# Reading a nanobody interface, mutation by mutation

## The surface under the binder

The target is an antibiotic biosynthesis monooxygenase, and the binder is a nanobody. The covered surface is mostly helical, running from target Q55 to S71, with a neighbouring edge from T83 to R87. It has two characters. Target V59, M60, L62 and A63 offer a greasy strip, while E56, E66, E67 and E68 supply negative charge. Two positive residues, R64 and R87, interrupt the pattern.

Target sequence: MYSLQIEHQVRDFSMWRQAFDSDPLDRAGSGVRSFRIYRPVGDDYVMIELDFETQEAAVMFLARLEEEVWSSGGAAAPALVGTPETRIVEIVENTTVAW

Starting binder sequence: QVQLVESGGGLVQAGGSLRLSCAASGYGVRILLMGWFRQAPGKEREGVAAMTSSFGRLLYADSVKGRFTISRDKGKNTVYLQMDSLKPEDTATYYCAAVVRDSGGRATFQWGQGTQVTVSS

Folding the sequences together gives this model.
Amino acid sequence: MYSLQIEHQVRDFSMWRQAFDSDPLDRAGSGVRSFRIYRPVGDDYVMIELDFETQEAAVMFLARLEEEVWSSGGAAAPALVGTPETRIVEIVENTTVAW
Amino acid sequence: QVQLVESGGGLVQAGGSLRLSCAASGYGVRILLMGWFRQAPGKEREGVAAMTSSFGRLLYADSVKGRFTISRDKGKNTVYLQMDSLKPEDTATYYCAAVVRDSGGRATFQWGQGTQVTVSS
């Protein structure tokens, strides 16, 4: 499993969330198996992890995000501030610890 | 719909350098990303380095950061991989790869035929 990690500032989290929820690239059809959304407490910043079965699927999704969503300016990414930071990593372990 | 032609592989001693090149040709397509994957015998294919077309975003495997450099000639749809400080564990078949979108809006991965890089101890 691989994760595409994305982080960037947003103008407004609710505005960002609406754009994310519109799912313009069809996450399921593009191979996203699960995702997580994080934000620093009291900050207009988002961190997202999108999980894929293959590195190729993660690379393709990133390339499509950049071309079809982030490069569109306000149309598909109205809340985006600056250029997103991204990384693709291998998920070595994903375990829930009983407490 | 896109043809990827790669060159520059070979046999080199550890610590040496090689430069791979990949030229993309095709009509009616948009290239969203170009880069390199590699596969060693008995292992899964892994991404090495890539560059996105719109932002020029650089992607590197952690194992090659600081040693490999991807660059491009925008006018020729050509990417280069400069491989310095080569190690025996870099031995693999290196495949040029591209994400392309056709006139119908569909995105696909395209692959070159591969070039062998062998790093001897």

Residues are numbered sequentially along each chain as shown.

The starting binder meets the greasy strip with L32 and L33 in CDR1, L59 in CDR2, and V99 and F109 in CDR3. R30, R57 and R101 form salt bridges with the glutamates, T52 hydrogen-bonds to E66, and F55 reaches across to W70, S71 and T83.

Structures and outcomes alike are computed, not measured: each verdict on binding is a prediction that rests on a modelled interface score. Each mutant is built from the incumbent, the best design so far, and replaces it only if predicted to bind better.

## T52R/L59K

Scoring T52R/L59K suggests much poorer binding to the target, so the incumbent stays. Both positions are in CDR2. In the incumbent, T52 hydrogen-bonds to and packs against target E66, while L59 covers L62. The model cannot place either new side chain reliably. The likeliest cost is at 59, where a charged K replaces a greasy L beside a greasy partner.

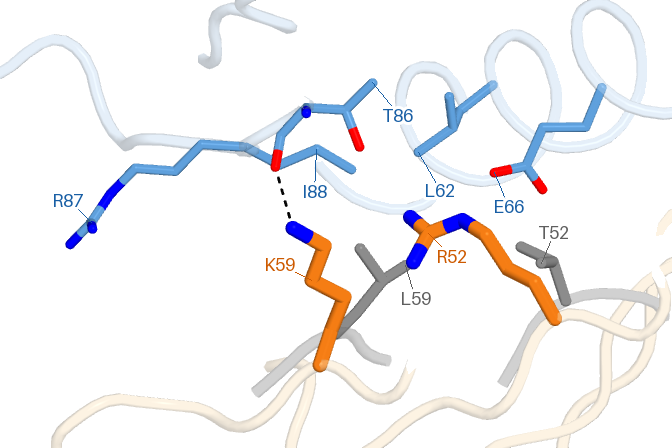
Close-up of T52R and L59K near target L62, E66, T86, R87 and I88, with the old side chains in gray, the new ones in orange and the target's residues in blue. These views use one predicted model apiece and draw its polar contacts as dashes; the text counts only contacts that most of the models share.

## F55S/L59R

Under the F55S/L59R mutant, interaction with the target is predicted to be strongly disfavoured; the incumbent remains. F55, also in CDR2, packs on target E66, W70, S71 and T83, and its backbone hydrogen-bonds to E66. L59 again starts on L62. The new contacts are uncertain, but both mutations remove greasy surface, which probably hurts here.

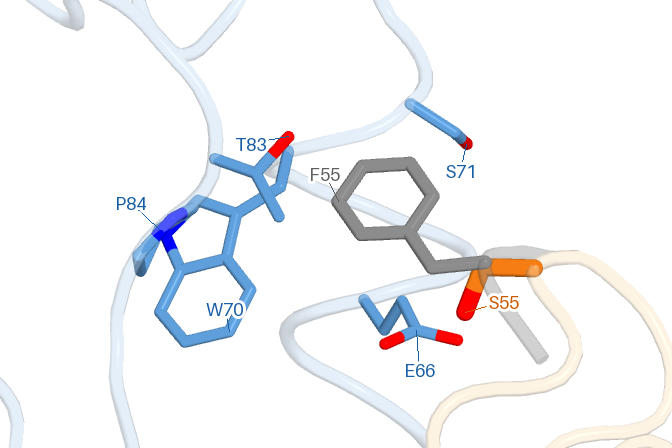
Close-up of F55S, laid onto the earlier design's pose, near target E66, W70, S71, T83 and P84.

## S54T/L59V/F109S

Relative to the incumbent, S54T/L59V/F109S is predicted to make the binder a poorer one, and it is not carried forward. In CDR2, T54 still packs on target E66 but loses the hydrogen bond to E67, and V59 leaves L62 for I88. In CDR3, F109 had covered E56, V59 and M60; S109 keeps only a hydrogen bond to E56. Small shifts follow elsewhere: L32 loses R64, and R101 comes near that like-charged residue. A plausible reason for the drop is that a small, polar S cannot replace the greasy contact of F109, though three mutations share the result.

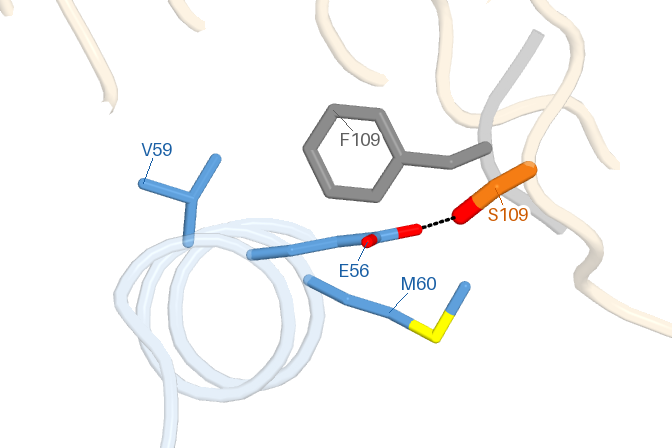
Close-up of F109S near target E56, V59 and M60.

## R30K/S54Y/T108V

The R30K/S54Y/T108V mutant's engagement with the target likely remains steady, so the incumbent is kept. In CDR1, K30 preserves the salt bridge with target E67 and also packs against it. In CDR2, Y54 gives up E66 and E67; its side chain instead packs on S71 and hydrogen-bonds to that residue's backbone. V108 in CDR3 has only a glancing contact with M60, as T108 did. Meanwhile F55 loses S71. Gains and losses seem to offset each other, and K30 retains the positive charge that suits E67.

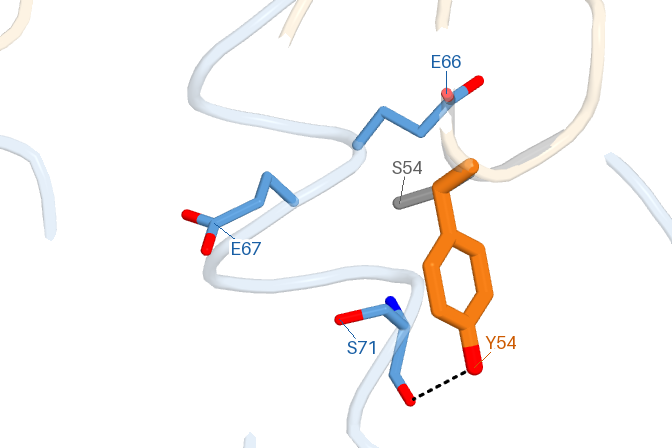
Close-up of S54Y near target E66, E67 and S71.

## R101G/A107L/F109N

Binding with R101G/A107L/F109N is predicted to worsen greatly, and the incumbent stands. All three positions lie in CDR3. R101 had paired with target E67 and E68, A107 had packed on R64, and F109 had covered E56, V59 and M60. None of the replacements is placed with confidence. The polar N at 109 is a poor match for V59 and M60, which probably contributes, but the three effects cannot be separated.

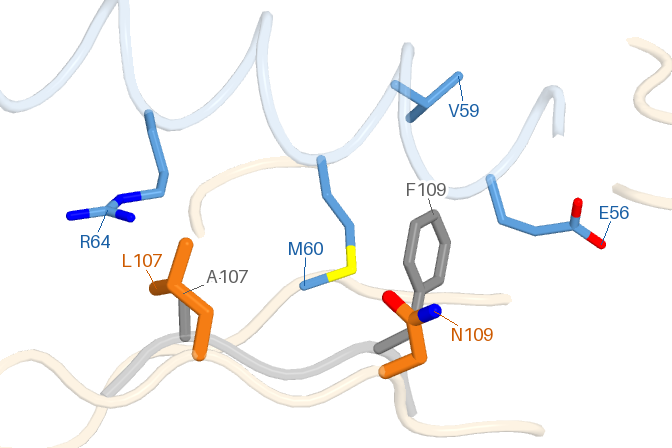
Close-up of F109N and A107L near target E56, V59, M60 and R64.

## T52N/R101H

Versus the incumbent, T52N/R101H is predicted to bind worse, and it is set aside. T52 in CDR2 contributes a hydrogen bond and packing at target E66; R101 in CDR3 contributes salt bridges to E67 and E68. The modelled positions of N52 and H101 are too uncertain to interpret. N is still polar, so the old contacts do not explain the drop, and nothing shows which mutation matters more.

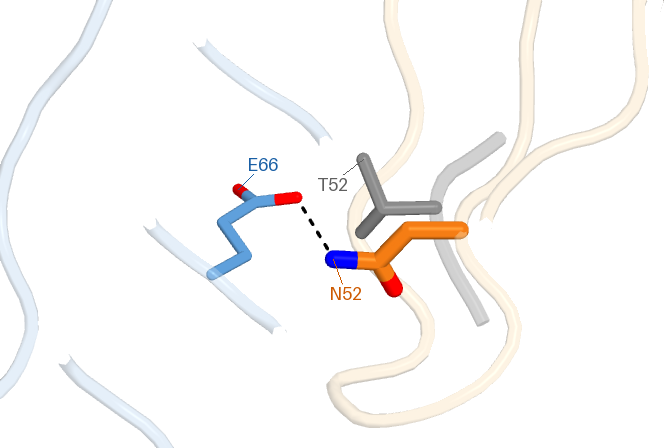
Close-up of T52N near target E66.

## L33Y/G56K

Scoring L33Y/G56K suggests unchanged binding to the target, so the incumbent stays in place. In CDR1, L33 packs on target V59 and A63; Y33 keeps V59 but loses A63. In CDR2, G56 only grazes E66, and K56 finds no lasting partner. Around them, F37 trades E56 for Q55 and V59, E44 gains a hydrogen bond to target Y2, and L32 loses A63 and R64. The aromatic ring of Y33 can still cover greasy V59, which may be why little changes overall.

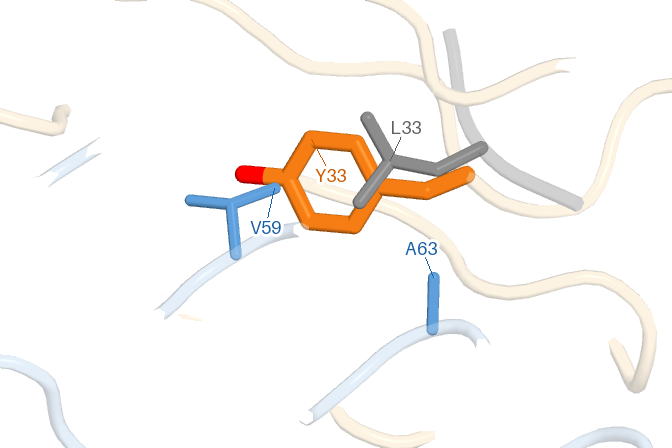
Close-up of L33Y near target V59 and A63.

## G56D/R57H

Under the G56D/R57H mutant, interaction with the target is predicted to be unaffected, and the incumbent is retained. Both positions are in CDR2. D56 makes only a marginal contact with target E66, like G56 before it. R57 had a salt bridge with E66, packing on L62 and T86, and a side-chain hydrogen bond to the backbone of P84. H57 keeps that last bond, adds one to T86, and packs on P84, E85 and T86. These polar contacts may compensate for the lost salt bridge. Nearby, S54 exchanges its hydrogen bond to E67 for a backbone one to E66.

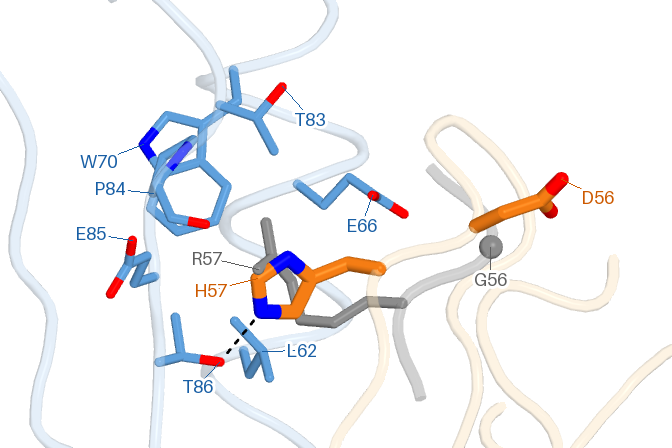
Close-up of R57H and G56D near target L62, E66, W70, T83, P84, E85 and T86.

## V99L/R101D

Relative to the incumbent, V99L/R101D is predicted to make the binder a poorer one, and it goes no further. In CDR3, V99 packs on target M60 and A63, and R101 pairs with E67 and E68. The new side chains have no dependable placement. D101 would bring negative charge towards two glutamates, so repulsion is a reasonable suspicion, although V99L may also contribute.

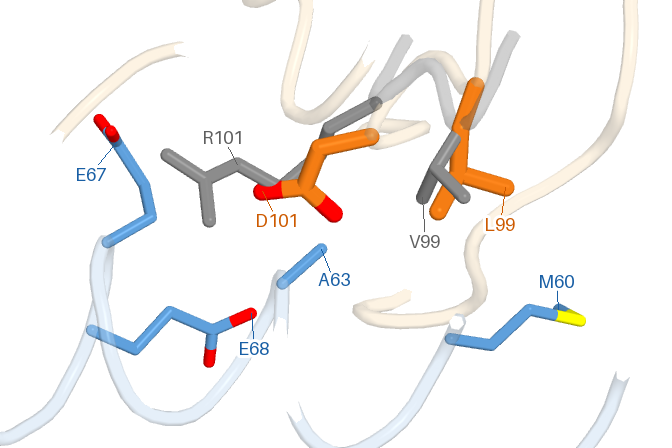
Close-up of V99L and R101D near target M60, A63, E67 and E68.

## L33F/T52H/S53K

The L33F/T52H/S53K mutant's engagement with the target likely fades, leaving the incumbent unchanged. L33 in CDR1 starts on target V59 and A63, T52 in CDR2 is bonded to E66, and S53 next to it has only slight contact with E66. The model is unsure where all three replacements go. H is bulkier than T and may crowd the place beside E66, but the contacts cannot confirm this or assign the loss to one mutation.

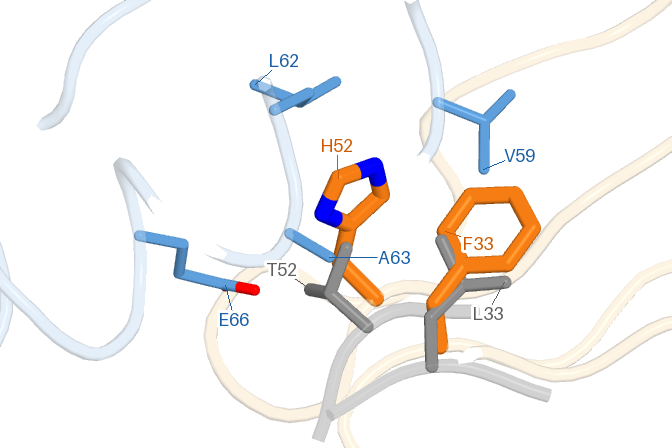
Close-up of T52H and L33F near target V59, L62, A63 and E66.

## T52K/V99Y

Binding with T52K/V99Y is predicted to worsen greatly, so the incumbent holds its place. T52 in CDR2 again begins with its hydrogen bond to target E66, and V99 in CDR3 with its packing on M60 and A63. Neither K52 nor Y99 has a trustworthy position. K could in principle attract E66, yet that does not rescue the pair. Y is much larger than V, so crowding at 99 is one possible cause.

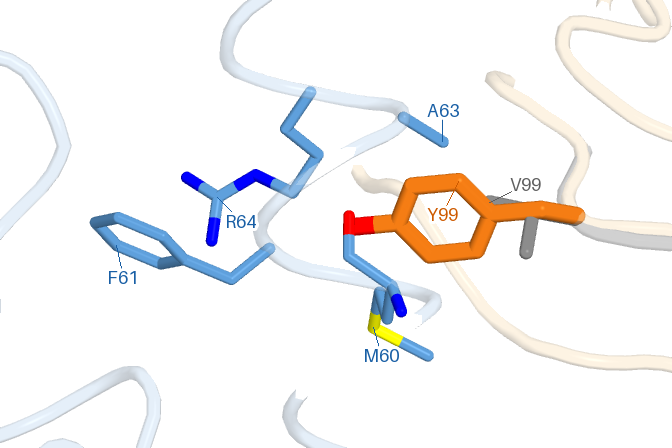
Close-up of V99Y, laid onto the earlier design's pose, near target M60, F61, A63 and R64.

## R30E/L32R/V99L

Versus the incumbent, R30E/L32R/V99L is predicted to bind far worse, and it is dropped. In CDR1, R30 has a salt bridge with target E67, while L32 packs on A63, R64 and E67. In CDR3, V99 covers M60 and A63. The replacements' contacts remain unresolved. E30 would set negative charge against negative E67, a likely penalty, but the trio does not isolate it.

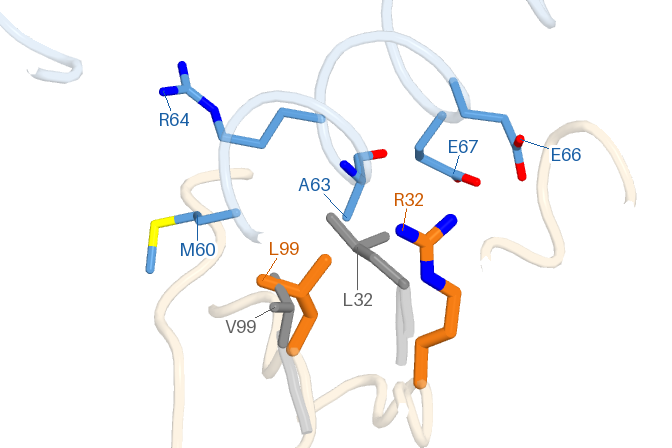
Close-up of L32R and V99L, laid onto the earlier design's pose, near target M60, A63, R64, E66 and E67.

## R30K/S54R/R101I

Scoring R30K/S54R/R101I suggests better binding to the target, and this mutant becomes the incumbent. In CDR1, K30 keeps the salt bridge with target E67. In CDR2, S54 had packed on E66 and hydrogen-bonded to E67; R54 forms a salt bridge with E67 and packs on S71. In CDR3, I101 gives up both of R101's salt bridges and barely meets E68. F55 also loses W70. R54 may partly replace the lost charge pairing at E67, but the contacts do not explain why the whole comes out ahead.

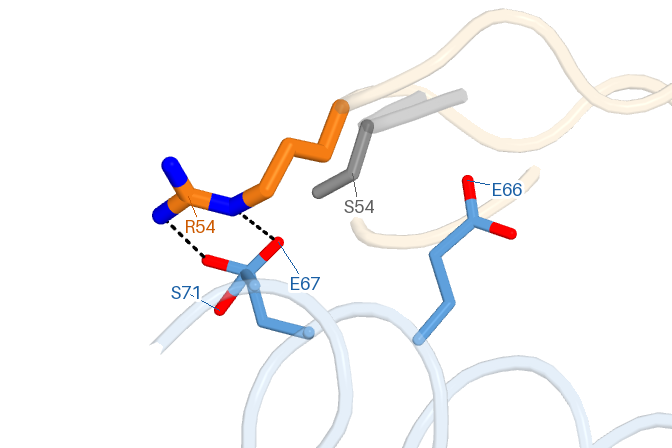
Close-up of S54R near target E66, E67 and S71.

## F55Y/F109W

Under the F55Y/F109W mutant, interaction with the target is predicted to be favoured, and it becomes the new incumbent. In CDR2, Y55 keeps F55's packing on target E66 and S71 and its backbone hydrogen bond to E66, while its side chain adds hydrogen bonds to the backbones of W70 and S71. In CDR3, W109 still covers E56, V59 and M60, and its side chain gains a hydrogen bond to the backbone of E56. V99 loses A63, while K30 and L59 pick up packing on E67 and V59. Both mutations keep an aromatic ring and add a polar group, which probably helps, though their shares are not separated.

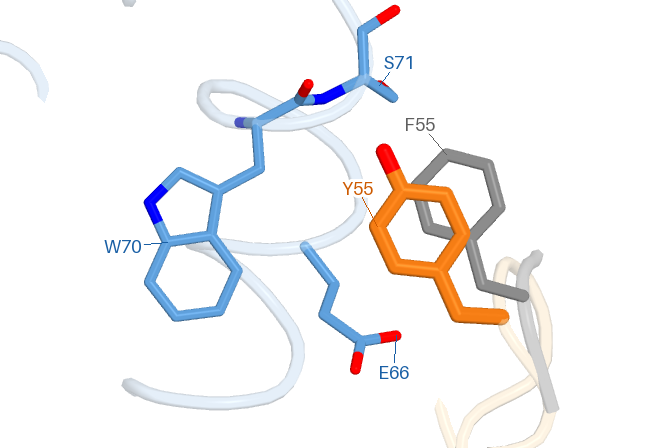
Close-up of F55Y near target E66, W70 and S71.

## L32M/R57Y/T108P

Relative to the incumbent, L32M/R57Y/T108P is predicted to make the binder a poorer one, and it is not adopted. M32 in CDR1 keeps L32's packing on target A63, R64 and E67. In CDR2, Y57 loses R57's salt bridge with E66 and its bond to the backbone of P84, turning to L62, T86, R87 and I88. P108 in CDR3 loses even the slight touch on M60. The whole pose shifts: L33 leaves A63, and G47 loses its backbone hydrogen bond to Q55. Losing the charge at 57 may matter, but R57H held without it, so the shift itself may weigh as much.

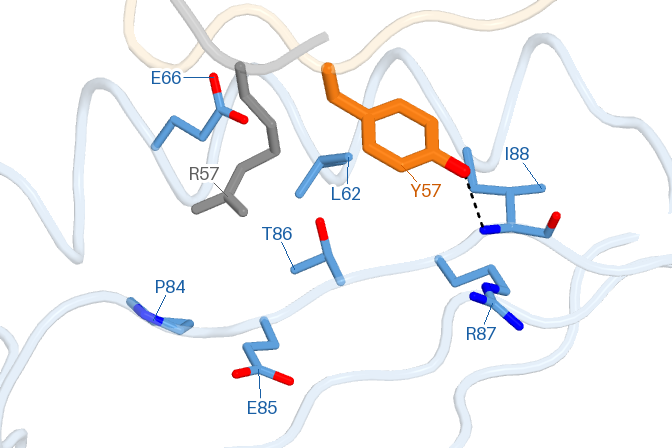
Close-up of R57Y near target L62, E66, P84, E85, T86, R87 and I88.

## R54A/G56A

The R54A/G56A mutant's engagement with the target likely fades badly, and the incumbent stays. Both positions are in CDR2. R54 had paired with target E67 and packed on S71, while G56 had no stable partner. Now the binder settles into a different pose, in which A54 and A56 each come only marginally near E56. With the binder sitting elsewhere, the contacts cannot say which mutation is responsible.

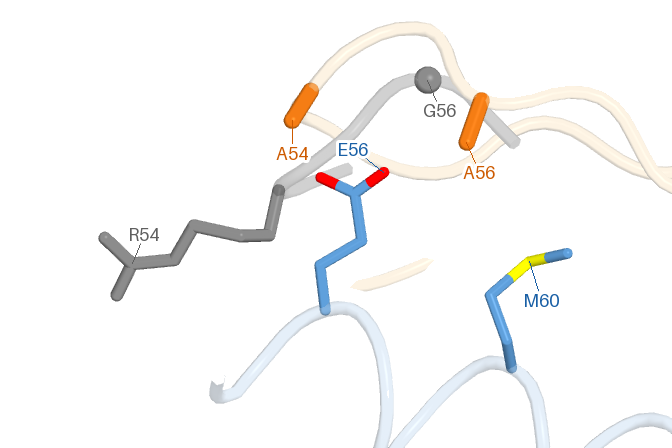
Close-up of R54A and G56A near target E56 and M60, with the old binder laid onto the new pose.

## K30Y/Y55A/A107S

Binding with K30Y/Y55A/A107S is predicted to worsen greatly, so the incumbent is unchanged. In CDR1, Y30 loses the salt bridge with target E67 and hardly meets it. In CDR2, A55 still packs on E66, but the contacts with W70 and S71 go, and its backbone hydrogen bond moves to E67. In CDR3, S107 keeps M60 and loses R64. The pose shifts as well, costing T52 its bond to E66 and R54 its salt bridge. A has neither the ring nor the polar group of Y55, a likely part of the loss.

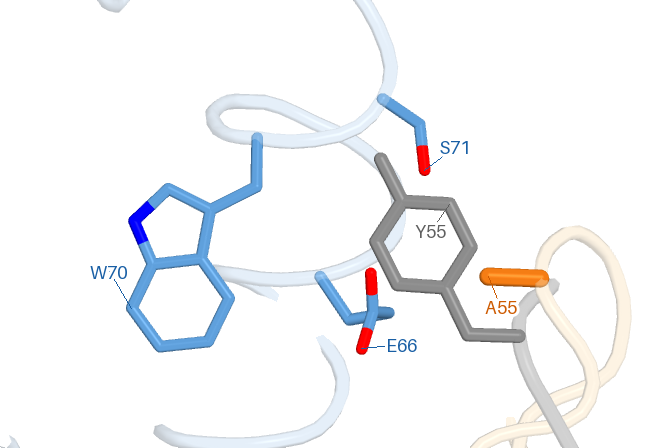
Close-up of Y55A near target E66, W70 and S71.

## R54A/T108S

Versus the incumbent, R54A/T108S is predicted to bind better, and it takes over as incumbent. In CDR2, A54 gives up R54's salt bridge with target E67 and its packing on S71, but now packs on E66 and E67. S108 in CDR3 has the same faint contact with M60 as T108. Y55 gains T83 while losing its bond to the backbone of S71; R57 exchanges L62 for T86; G47 loses its backbone bond to Q55. The contacts do not clearly account for the gain. R54A also appears in the much weaker pair with G56A, so its effect seems to depend on its company.

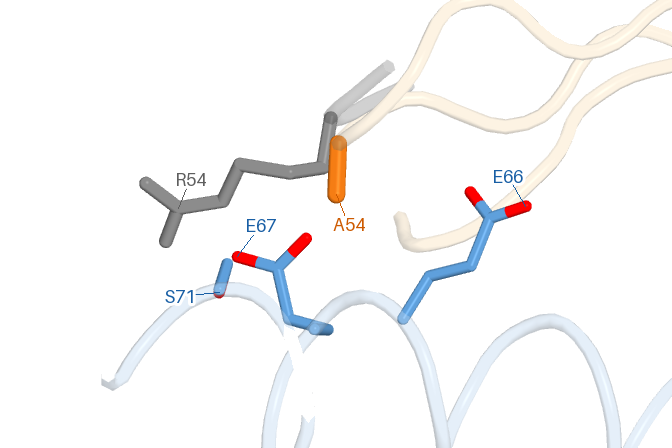
Close-up of R54A near target E66, E67 and S71.

## L32I/R57E/G105D

Scoring L32I/R57E/G105D suggests much poorer binding to the target, and the incumbent is kept. L32 in CDR1 packs on target A63, R64 and E67. R57 in CDR2 has its salt bridge with E66 and hydrogen bonds to T86 and the backbone of P84. G105 in CDR3 just brushes R64. The new side chains cannot be located with confidence. E57 would place like charge against E66, a probable penalty, though the other two mutations may add to it.

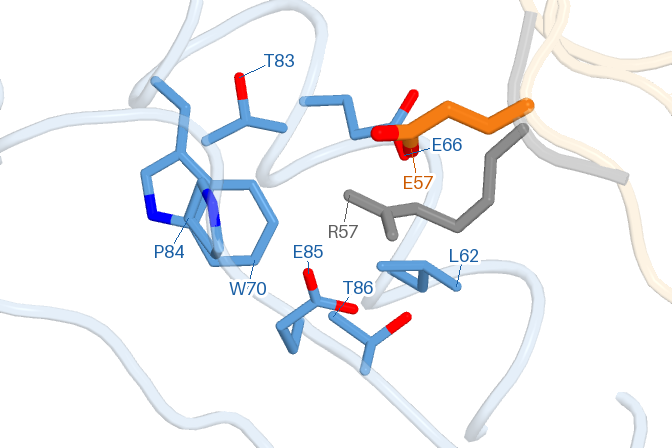
Close-up of R57E, laid onto the earlier design's pose, near target L62, E66, W70, T83, P84, E85 and T86.

## The final design

The best design overall is the R54A/T108S mutant. It differs from the start by R30K, S54A, F55Y, R101I, T108S and F109W. It is predicted to bind far better than the starting binder, with moderate confidence in its modelled interface.

Final binder sequence: QVQLVESGGGLVQAGGSLRLSCAASGYGVKILLMGWFRQAPGKEREGVAAMTSAYGRLLYADSVKGRFTISRDKGKNTVYLQMDSLKPEDTATYYCAAVVIDSGGRASWQWGQGTQVTVSS

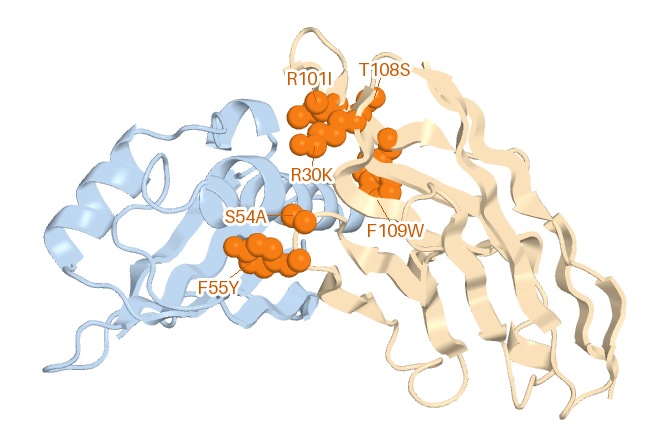
The whole final complex, with the target in pale blue, the binder in pale orange and the side chains that differ from the start as orange spheres.

## What this target wants from a binder

The predictions favor aromatic side chains at binder positions 109 and 55. W109 covers target E56, V59 and M60, and Y55 spans E66, W70, S71 and T83; small replacements at either position appear only in weaker mutants. They also favor keeping L59 on V59 and L62, since K, R and V there all accompany losses. L32 and V99 are likewise best left alone, although L33 tolerates Y in one pair.

Against the glutamates, a positive residue at 30 suits E67, and R57 suits E66, with H57 a workable substitute in one pair. T52 deserves protection: R, N, H and K all come with poorer predictions. Avoid negative charge at 30, 57 and 101. A salt bridge at 101 is not essential, since I101 sits in the final design.

Position 54 is adaptable but depends on context, and 56 and 108 touch the target too little to teach a firm rule. Most mutations were tried in company, so these preferences are guides, not isolated effects.